A site made of exposed strands, adjoining loops and the ends of helices poses a mixed chemical problem: a binder must cover scattered nonpolar side chains while supplying hydrogen bonds to the hydroxyl and backbone groups between them. The site considered here belonged to the molybdopterin synthase sulfur carrier subunit of Artemia franciscana, and the binder was a nanobody. Nothing was measured in a laboratory: every structure was predicted, and each effect was judged from the computed interface.

The target sequence was: MNPLLYTGVMKTVKTLFFASAKQSVGLTESVISLEKDNYLGRELLDLIIQQFRELEELRPSLTLAVNEEYISLDDTLHAETIFEVAVIPPLSGG

The starting nanobody, numbered sequentially rather than by an antibody scheme, was: QVQLQESGGGLVQAGGSLRLSCAASGSISSLNLRTWYRQAPGKQREWVATMNSLGSISYASSVEGRFTLSRDNAKNTVYLQMNSLKPEDTAVYYCNLYDGGVHYWGQGTQVTVSS

A model of the two together, with the target as the first chain:
Amino acid sequence: MNPLLYTGVMKTVKTLFFASAKQSVGLTESVISLEKDNYLGRELLDLIIQQFRELEELRPSLTLAVNEEYISLDDTLHAETIFEVAVIPPLSGG
Amino acid sequence: QVQLQESGGGLVQAGGSLRLSCAASGSISSLNLRTWYRQAPGKQREWVATMNSLGSISYASSVEGRFTLSRDNAKNTVYLQMNSLKPEDTAVYYCNLYDGGVHYWGQGTQVTVSS
């Protein structure tokens, strides 16, 4: 199959911001676009921070939840199963 | 380089309709996001709706079923059709284009819904 025939697989996904992430971005939610079929957790985090650069200072402390389940940055995620991503900083140690 | 122009805001009675336009000019890649945000005085900015370059659309739950995004590719313009307007929809509406890792913002257009 021609790789160019796959360039149309793009999906919008709601992105939720909590606590200091919400304060930094100034939004409770927004949207990202997934352009690949698979993401490592770290690639998903990179995608989010690239779009919401206010989060860069929080990067070392951020965790992600996908469909209300925490994920590891080493997890592989299939884009078709991602319906929601939450950006969650630690609540302690501010 | 890239510029956005919002238009179509105004004063309308509850239950009424308005259509907002966001026209983009300049060099824009084939992979981008077009987003409407809104902000009422004293409140945090709120995401309203996003369309990616392939036509995938997401709406905030507060507007789903009442607002509709569409696009005219020839004019590089995204429209937000707002029906069944409520006083809670009163805000400045901002268009955002996310392209090539850069956010471009319009100046905003005021929507006021009277009861």
């Amino acid at each position: 199959m021609n790789p160019l025939l796959y360039t149309g697989v793009m999906k919008t996904v709601k992105t939720l911001f909590f606590a200091s992430a919400k304060q930094s971005v100034g939004l409770t939610e927004s949207v990202i676009s997934l352009e690949k079929d698979n993401y490592l957790g770290r690639e998903l985090l990179d995608l989010i921070i690239q779009q919401f650069r206010e989060l860069e200072e929080l990067r070392p402390s951020l965790t992600l939840a996908v469909n209300e389940e925490y994920i590891s940055l080493d997890d592989t995620l299939h884009a078709e199963t991602i319906f929601e991503v939450a950006v969650i900083p630690p609540l302690s140690g501010g | 380089q890239v510029q956005l122009q919002e238009s179509g805001g105004g004063l309308v009675q509850a239950g009424g309709s308005l259509r907002l336009s966001c026209a983009a000019s300049g060099s824009i890649s084939s992979l981008n996001l077009r987003t409407w945000y809104r902000q009422a005085p004293g409140k945090q900015r709120e995401w309203v709706a996003t369309m990616n370059s392939l036509g995938s659309i997401s709406y905030a739950s507060s507007v789903e079923g009442r607002f509709t995004l569409s696009r005219d590719n020839a004019k590089n313009t995204v429209y937000l059709q707002m029906n069944s307007l409520k006083p809670e929809d009163t805000a400045v509406y901002y268009c955002n284009l996310y392209d090539g890792g850069v956010h471009y913002w319009g100046q905003g257009t005021q929507v006021t819904v009277s009861s």

Initially, the binder's CDR1 lay against target Met10, Ser33 and Glu35, and CDR2 covered target Met10, Thr12, Val31 and Ser33. The framework met target Lys14 and much of the stretch from Val25 to Val31, while CDR3 reached target Gln50 and Gln51. Each candidate was made from the best design so far, and its replacements were kept only if the prediction improved.

The first candidate changed leucine 31 to proline and tyrosine 98 to arginine, and predicted binding suffered greatly. Leu31 in CDR1 had rested against target Met10 and Glu35, while Tyr98 in CDR3 had hydrogen-bonded to the backbone of target Gln50 and Gln51. The variant could not be placed reliably, so neither replacement could be singled out.

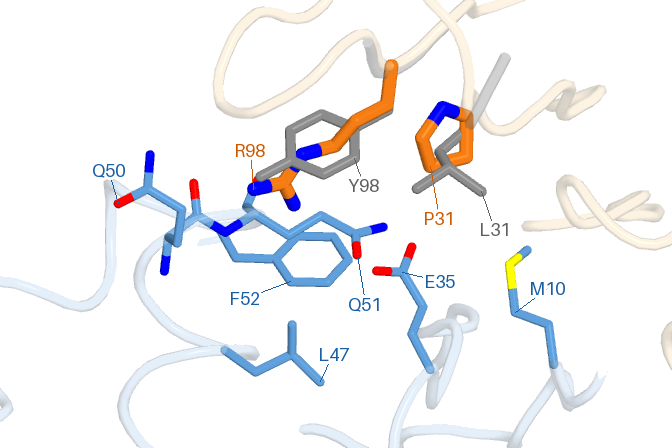
Leucine 31 to proline and tyrosine 98 to arginine, overlaid on the earlier pose, with old side chains gray, new ones orange, and target residues including Met10, Glu35 and Gln51 blue. These views use one predicted model apiece and draw its polar contacts as dashes; the discussion ignores those that don't recur across predictions.

Changing leucine 31 to tyrosine and tyrosine 98 to histidine severely weakened the modelled interaction. The same contacts were at stake, now with a bulky ring beside target Met10 and a shorter one facing target Gln51. No dependable arrangement emerged to show which was less well tolerated.

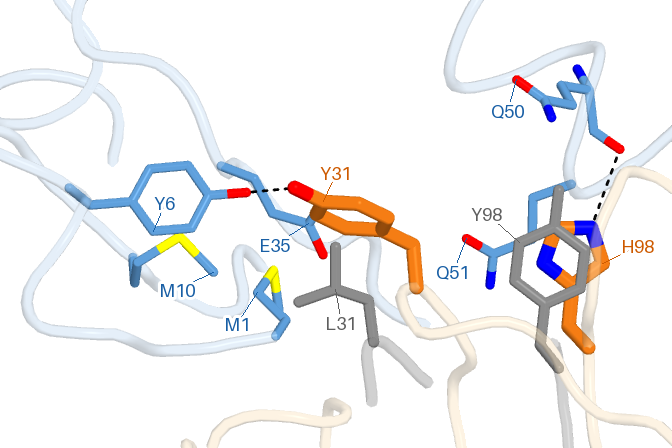
Leucine 31 to tyrosine and tyrosine 98 to histidine, with target Met10, Glu35, Gln50 and Gln51.

Leucine 54 to tyrosine, together with tyrosine 98 to histidine, was predicted to disfavor binding. Tyr54 in CDR2 kept the contact with target Met10 and added Glu35, but binder Leu31 and Asn52 lost their packing against that methionine. Binder His98 still touched target Gln51, without the tyrosine's backbone hydrogen bonds. Crowding around the methionine and the shorter reach of histidine were both plausible costs.

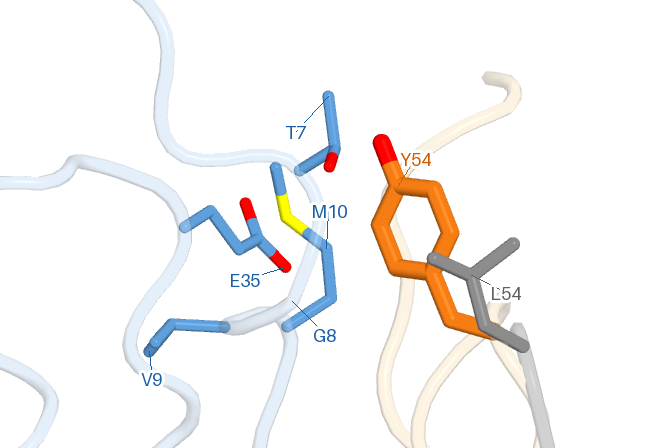
Leucine 54 to tyrosine, with target Val9, Met10 and Glu35.

Computed affinity after changing asparagine 52 to leucine and serine 56 to phenylalanine stood far below that of the starting design. In CDR2, Asn52 had hydrogen-bonded to target Ser33, and Ser56 to both the backbone and side chain of target Thr12. Hydrocarbon side chains could not supply such bonds, which may explain why no credible complex was obtained.

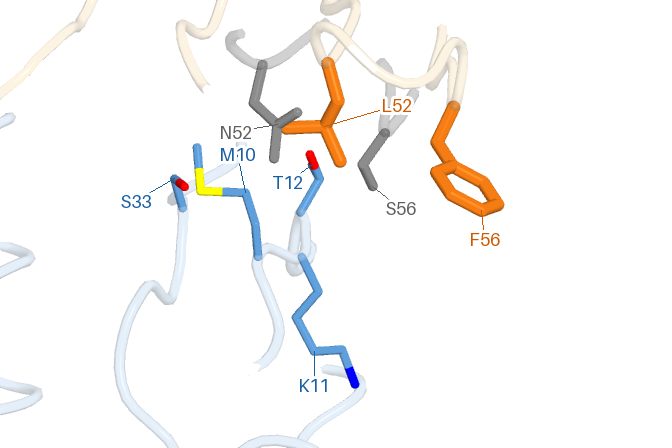
Asparagine 52 to leucine and serine 56 to phenylalanine, with target Met10, Lys11, Thr12 and Ser33.

With leucine 33 to isoleucine and isoleucine 57 to lysine, predicted binding deteriorated sharply. Binder Leu33 had lain against target Ser33, whereas Ile57 in CDR2 had only grazed target Thr12. The replacements moved a branch point and added a charge, but the modest original contacts did not explain why the binder's placement became uncertain.

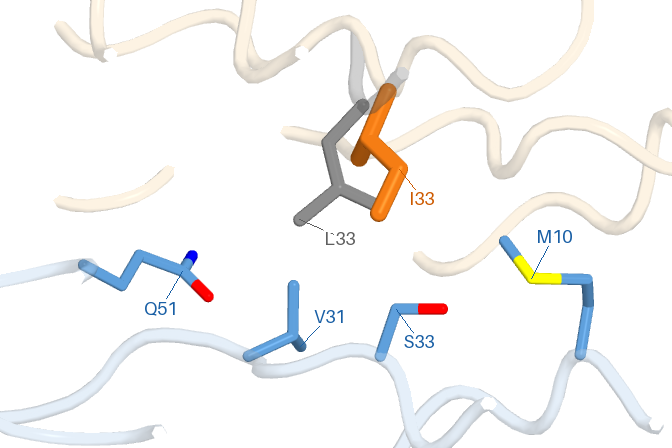
Leucine 33 to isoleucine, with target Met10, Val31, Ser33 and Gln51.

The effect of serine 53 to aspartate and histidine 103 to lysine was a much weaker modelled interaction. Ser53 in CDR2 had scarcely reached target Met10, while His103 in CDR3 had hydrogen-bonded to the backbone of target Gln51. A flexible lysine might not have preserved that bond, although the variant gave no trustworthy structure in which to check.

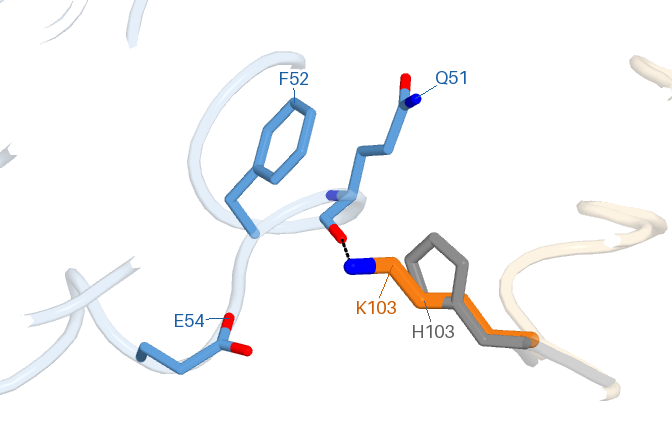
Histidine 103 to lysine, with target Gln51, Phe52 and Glu54.

Threonine 50 to serine and serine 58 to arginine, both within CDR2, favored predicted binding. Binder Ser50 retained the contact with target Val31. Binder Arg58 exchanged a hydrogen bond to the side chain of target Thr12 for one to its backbone, and lay across target Thr12 and Val31. Binder Leu33 also shifted from target Ser33 to Val31. Fuller coverage of the valine may have outweighed the arginine's proximity to positively charged target Lys14. Both replacements were carried forward.

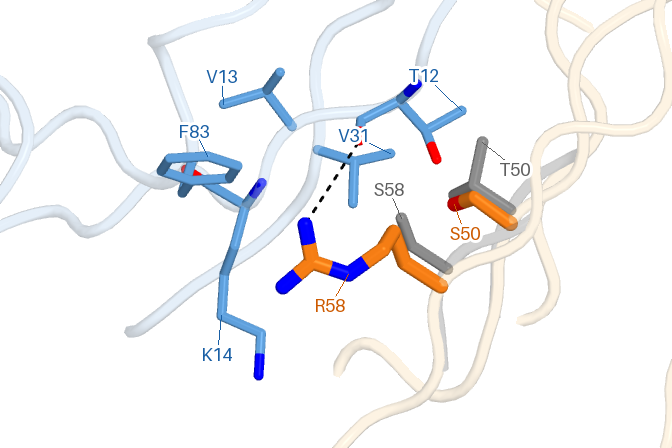
Threonine 50 to serine and serine 58 to arginine, with target Thr12, Lys14 and Val31.

After asparagine 52 to tryptophan and serine 56 to methionine, expected affinity fell far below that of the best design so far. The original pair had hydrogen-bonded to target Ser33 and Thr12. The nanobody now sat differently, with its Trp52 against target Val66, Asn67, Glu69, Leu77 and Thr81, and its Met56 against target Asn67 and Glu68. This relocation suggested that the larger pair fitted the original site poorly.

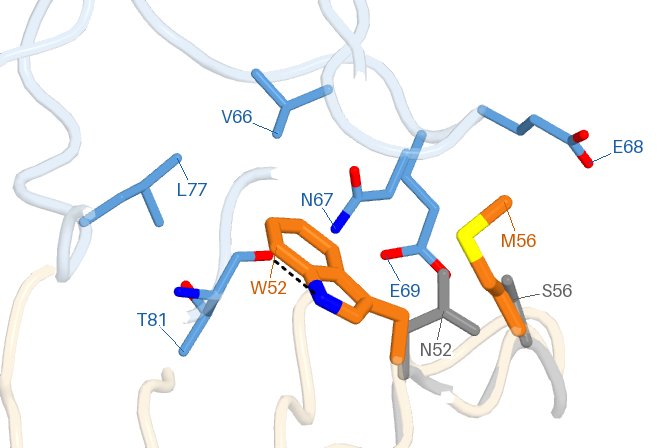
Asparagine 52 to tryptophan and serine 56 to methionine, with the old binder overlaid on the new pose near target Val66, Asn67, Glu68 and Thr81.

In the case of arginine 58 to threonine, predicted binding improved. Binder Thr58 hydrogen-bonded to the side chain of target Thr12 and kept the contact with Val31, and the like-charge pairing with target Lys14 disappeared. Threonine appeared to combine the useful features of its predecessors, a hydroxyl like that of serine and some of the nonpolar contact of arginine. This candidate became the best design so far.

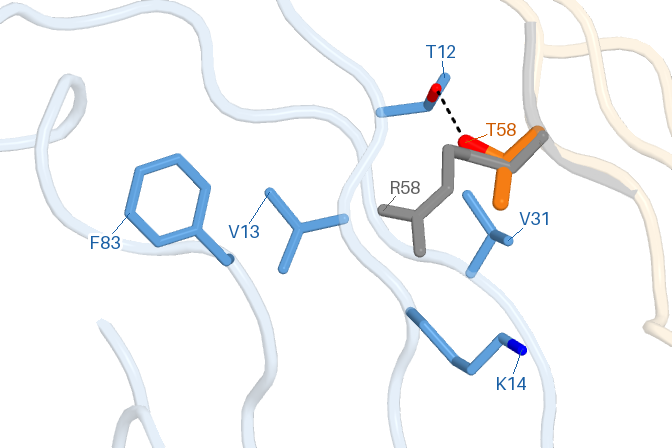
Arginine 58 to threonine, with target Thr12, Lys14 and Val31.

Changing leucine 31 to lysine and leucine 54 to glycine strengthened the modelled interaction. Binder Lys31 lay against target Met10 and Glu35, as leucine had, while binder Gly54 only brushed the methionine and binder Ser56 gained packing against target Thr12. A positive charge near the glutamate may have helped, though no salt bridge was seen, or the loss of bulk may have let CDR2 settle closer. The contributions could not be separated, and both replacements were retained.

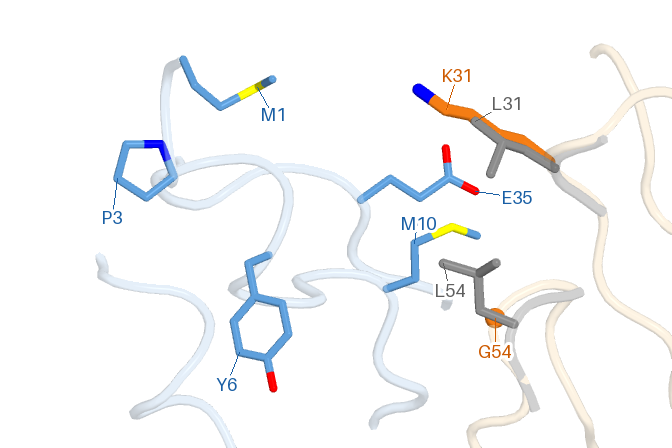
Leucine 31 to lysine and leucine 54 to glycine, with target Tyr6, Met10 and Glu35.

Serine 50 to tyrosine and threonine 58 to glutamine were predicted to disfavor binding strongly. Both original residues had touched target Val31, and the threonine had also bonded to target Thr12. The prediction settled on no reliable complex, possibly because there was too little room over the valine to enlarge both side chains.

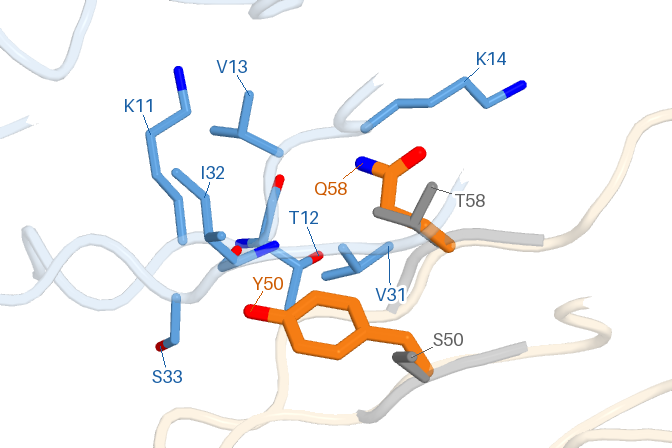
Serine 50 to tyrosine and threonine 58 to glutamine, overlaid on the earlier pose with target Thr12, Lys14 and Val31.

Computed affinity after tyrosine 98 to asparagine and histidine 103 to threonine stood below that of the best design so far. The CDR3 hydrogen bonds to the backbone of target Gln50 and Gln51 vanished, and both new residues merely skimmed that second glutamine. Although polar, they were probably too short to span the gap. A new contact between binder Leu33 and target Ile32 did not make up the difference.

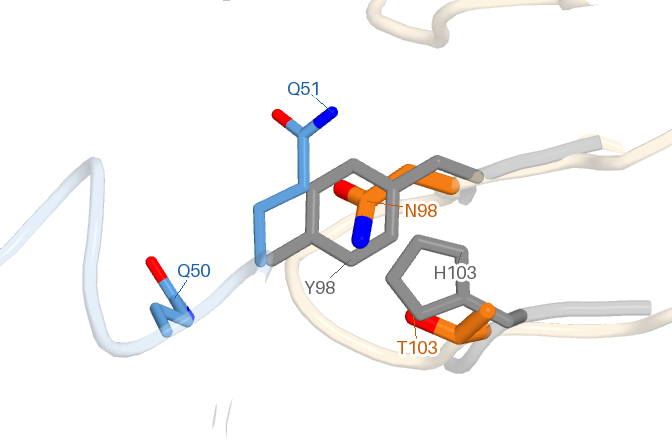
Tyrosine 98 to asparagine and histidine 103 to threonine, with target Gln50 and Gln51.

As for leucine 33 to tyrosine and serine 50 to isoleucine, predicted binding suffered heavily. Binder Leu33 and Ser50 had shared the surface of target Val31. Extra bulk at both positions may have overfilled this region, however well isoleucine might suit valine chemically, but the variant's position was too uncertain to confirm it.

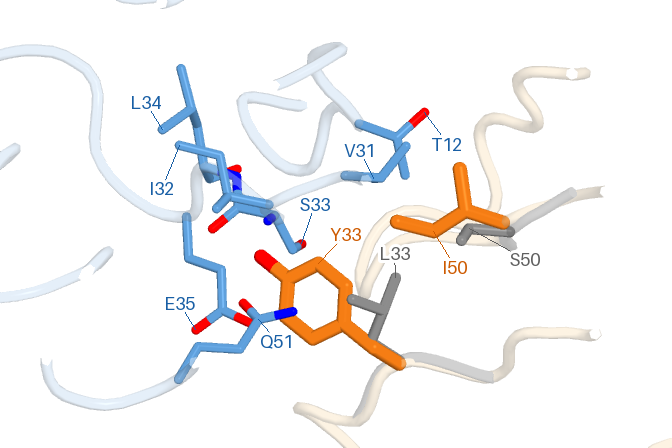
Leucine 33 to tyrosine and serine 50 to isoleucine, overlaid on the earlier pose with target Val31, Ile32 and Ser33.

Serine 50 to glycine, made alone, greatly weakened the modelled interaction. Whereas serine had rested on target Val31, glycine held no consistent contact, and the nanobody shifted. Binder Thr58 lost target Val31, binder Arg45 lost target Leu27, and binder Asn52 lost a hydrogen bond it had by then formed to the backbone of target Met10. The small side chain thus seemed to seat the wider interface, through packing or by limiting backbone flexibility.

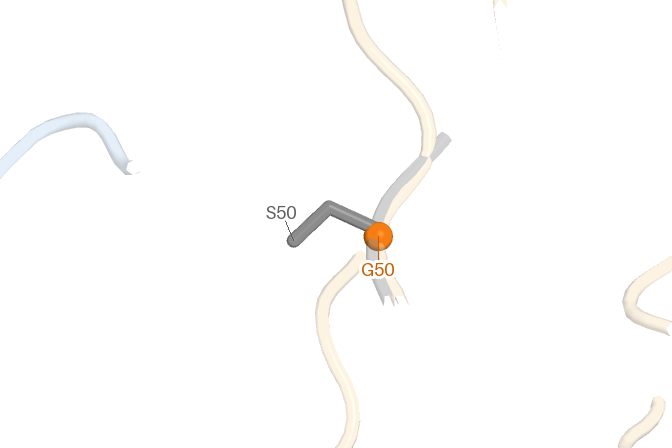
Serine 50 to glycine, with the old binder overlaid on the new pose.

Within CDR1, lysine 31 to arginine and leucine 33 to tyrosine strongly disfavored predicted binding. The former contacts with target Met10, Glu35 and Val31 gave way to an unresolved placement. Because arginine preserved the charge, and binder Tyr33 had already appeared in a poor candidate, the ring was the likelier cause, although it was never tested alone.

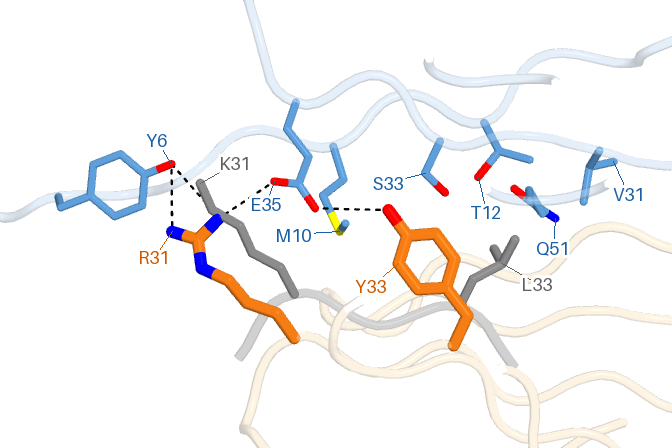
Lysine 31 to arginine and leucine 33 to tyrosine, with target Met10, Val31, Ser33 and Glu35.

Following serine 56 to valine and tyrosine 98 to arginine, expected affinity lay far below that of the best design so far. Valine lacked the hydroxyl with which binder Ser56 could engage target Thr12, and arginine put a flexible cation in place of the ring against target Gln51. Two separate hydrogen-bonding sites may have been disturbed at once, and no convincing complex remained.

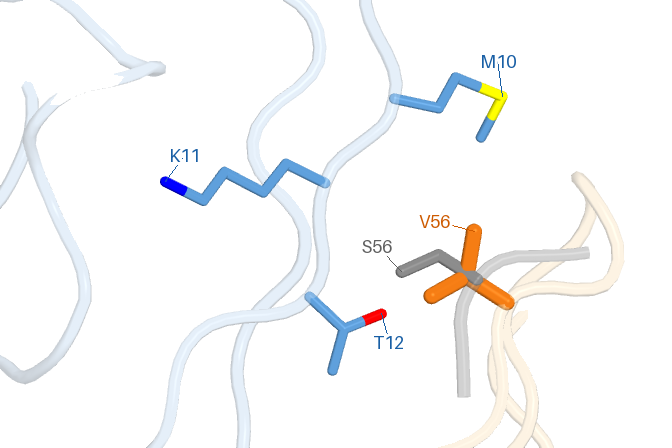
Serine 56 to valine, with target Met10, Lys11 and Thr12.

With asparagine 52 to tyrosine, predicted binding declined steeply. Binder Asn52 had bridged the backbone of target Met10 and the hydroxyl of target Ser33 while lying against target Thr12. This replacement alone left the binder without a well-defined position, suggesting that the site needed a compact amide able both to donate and to accept hydrogen bonds.

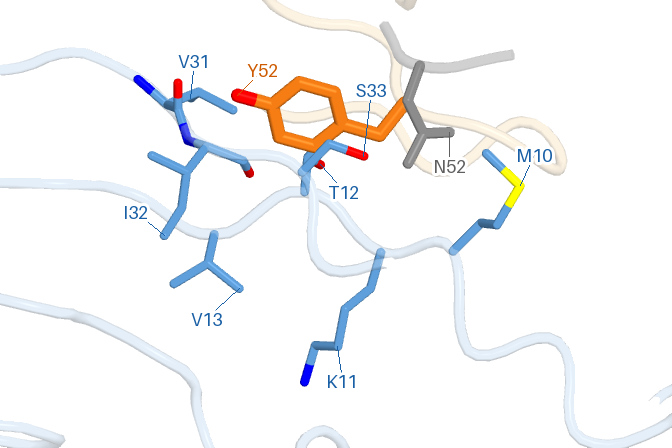
Asparagine 52 to tyrosine, overlaid on the earlier pose with target Met10, Thr12 and Ser33.

Combining asparagine 52 to tyrosine with serine 56 to isoleucine left the modelled interaction much weaker than in the best design so far. Binder Tyr52 covered target Met10, Thr12 and Ser33 and hydrogen-bonded to Glu35, while binder Ile56 lay along target Met10, Lys11 and Thr12. The original hydrogen bonds to target Met10, Thr12 and Ser33 were gone, and broader packing apparently could not substitute for them.

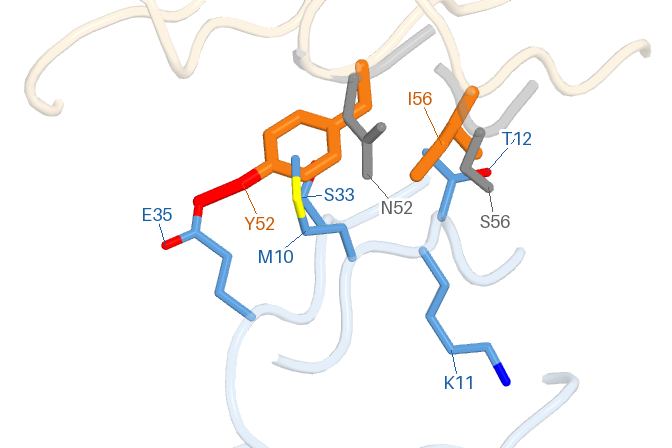
Asparagine 52 to tyrosine and serine 56 to isoleucine, with target Met10, Lys11, Thr12, Ser33 and Glu35.

The best design overall was the tenth candidate, which differed from the start by leucine 31 to lysine, threonine 50 to serine, leucine 54 to glycine and serine 58 to threonine. It was predicted to bind far better than the starting nanobody, and its interface was modelled with confidence.

Its sequence was: QVQLQESGGGLVQAGGSLRLSCAASGSISSKNLRTWYRQAPGKQREWVASMNSGGSITYASSVEGRFTLSRDNAKNTVYLQMNSLKPEDTAVYYCNLYDGGVHYWGQGTQVTVSS

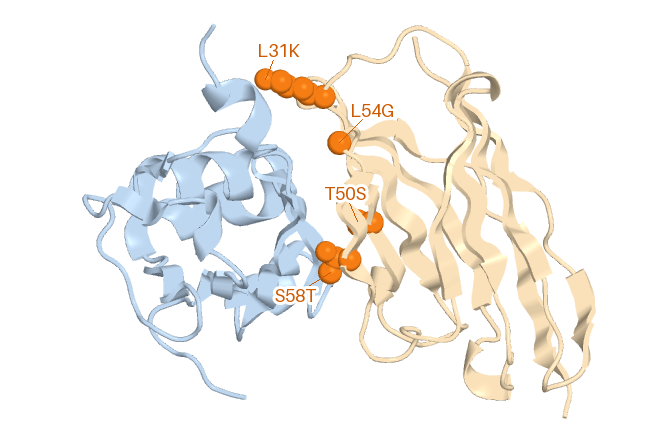
The whole final complex, with the target pale blue, the binder pale orange and the side chains that differ from the start as orange spheres.

Taken together, the predictions favored compact polar side chains where CDR2 crossed the target's strands: Asn52 bridging target Met10 and Ser33, and Ser56 and Thr58 bonding to target Thr12. Around target Val31, they favored leucine at binder position 33, a small side chain at 50, and neutral threonine over arginine at 58, close to target Lys14. Binder Lys31 and Gly54 were favored as a pair beside target Met10, and the polar rings of binder Tyr98 and His103 suited the backbone around target Gln51. Framework residues Tyr37, Gln44, Arg45 and Trp47 held the target's stretch from Val25 to Val31, but were never varied.

The clearest replacements to avoid, each isolated by a candidate, were glycine at binder position 50 and tyrosine at 52. On the weaker evidence of paired replacements, the predictions also disfavored hydrophobic side chains at 52 and 56, added bulk at 33 and 50, proline or tyrosine at 31, and shorter or positively charged residues at 98 and 103. In general, they preferred a close fit with preserved hydrogen bonds to a larger nonpolar surface.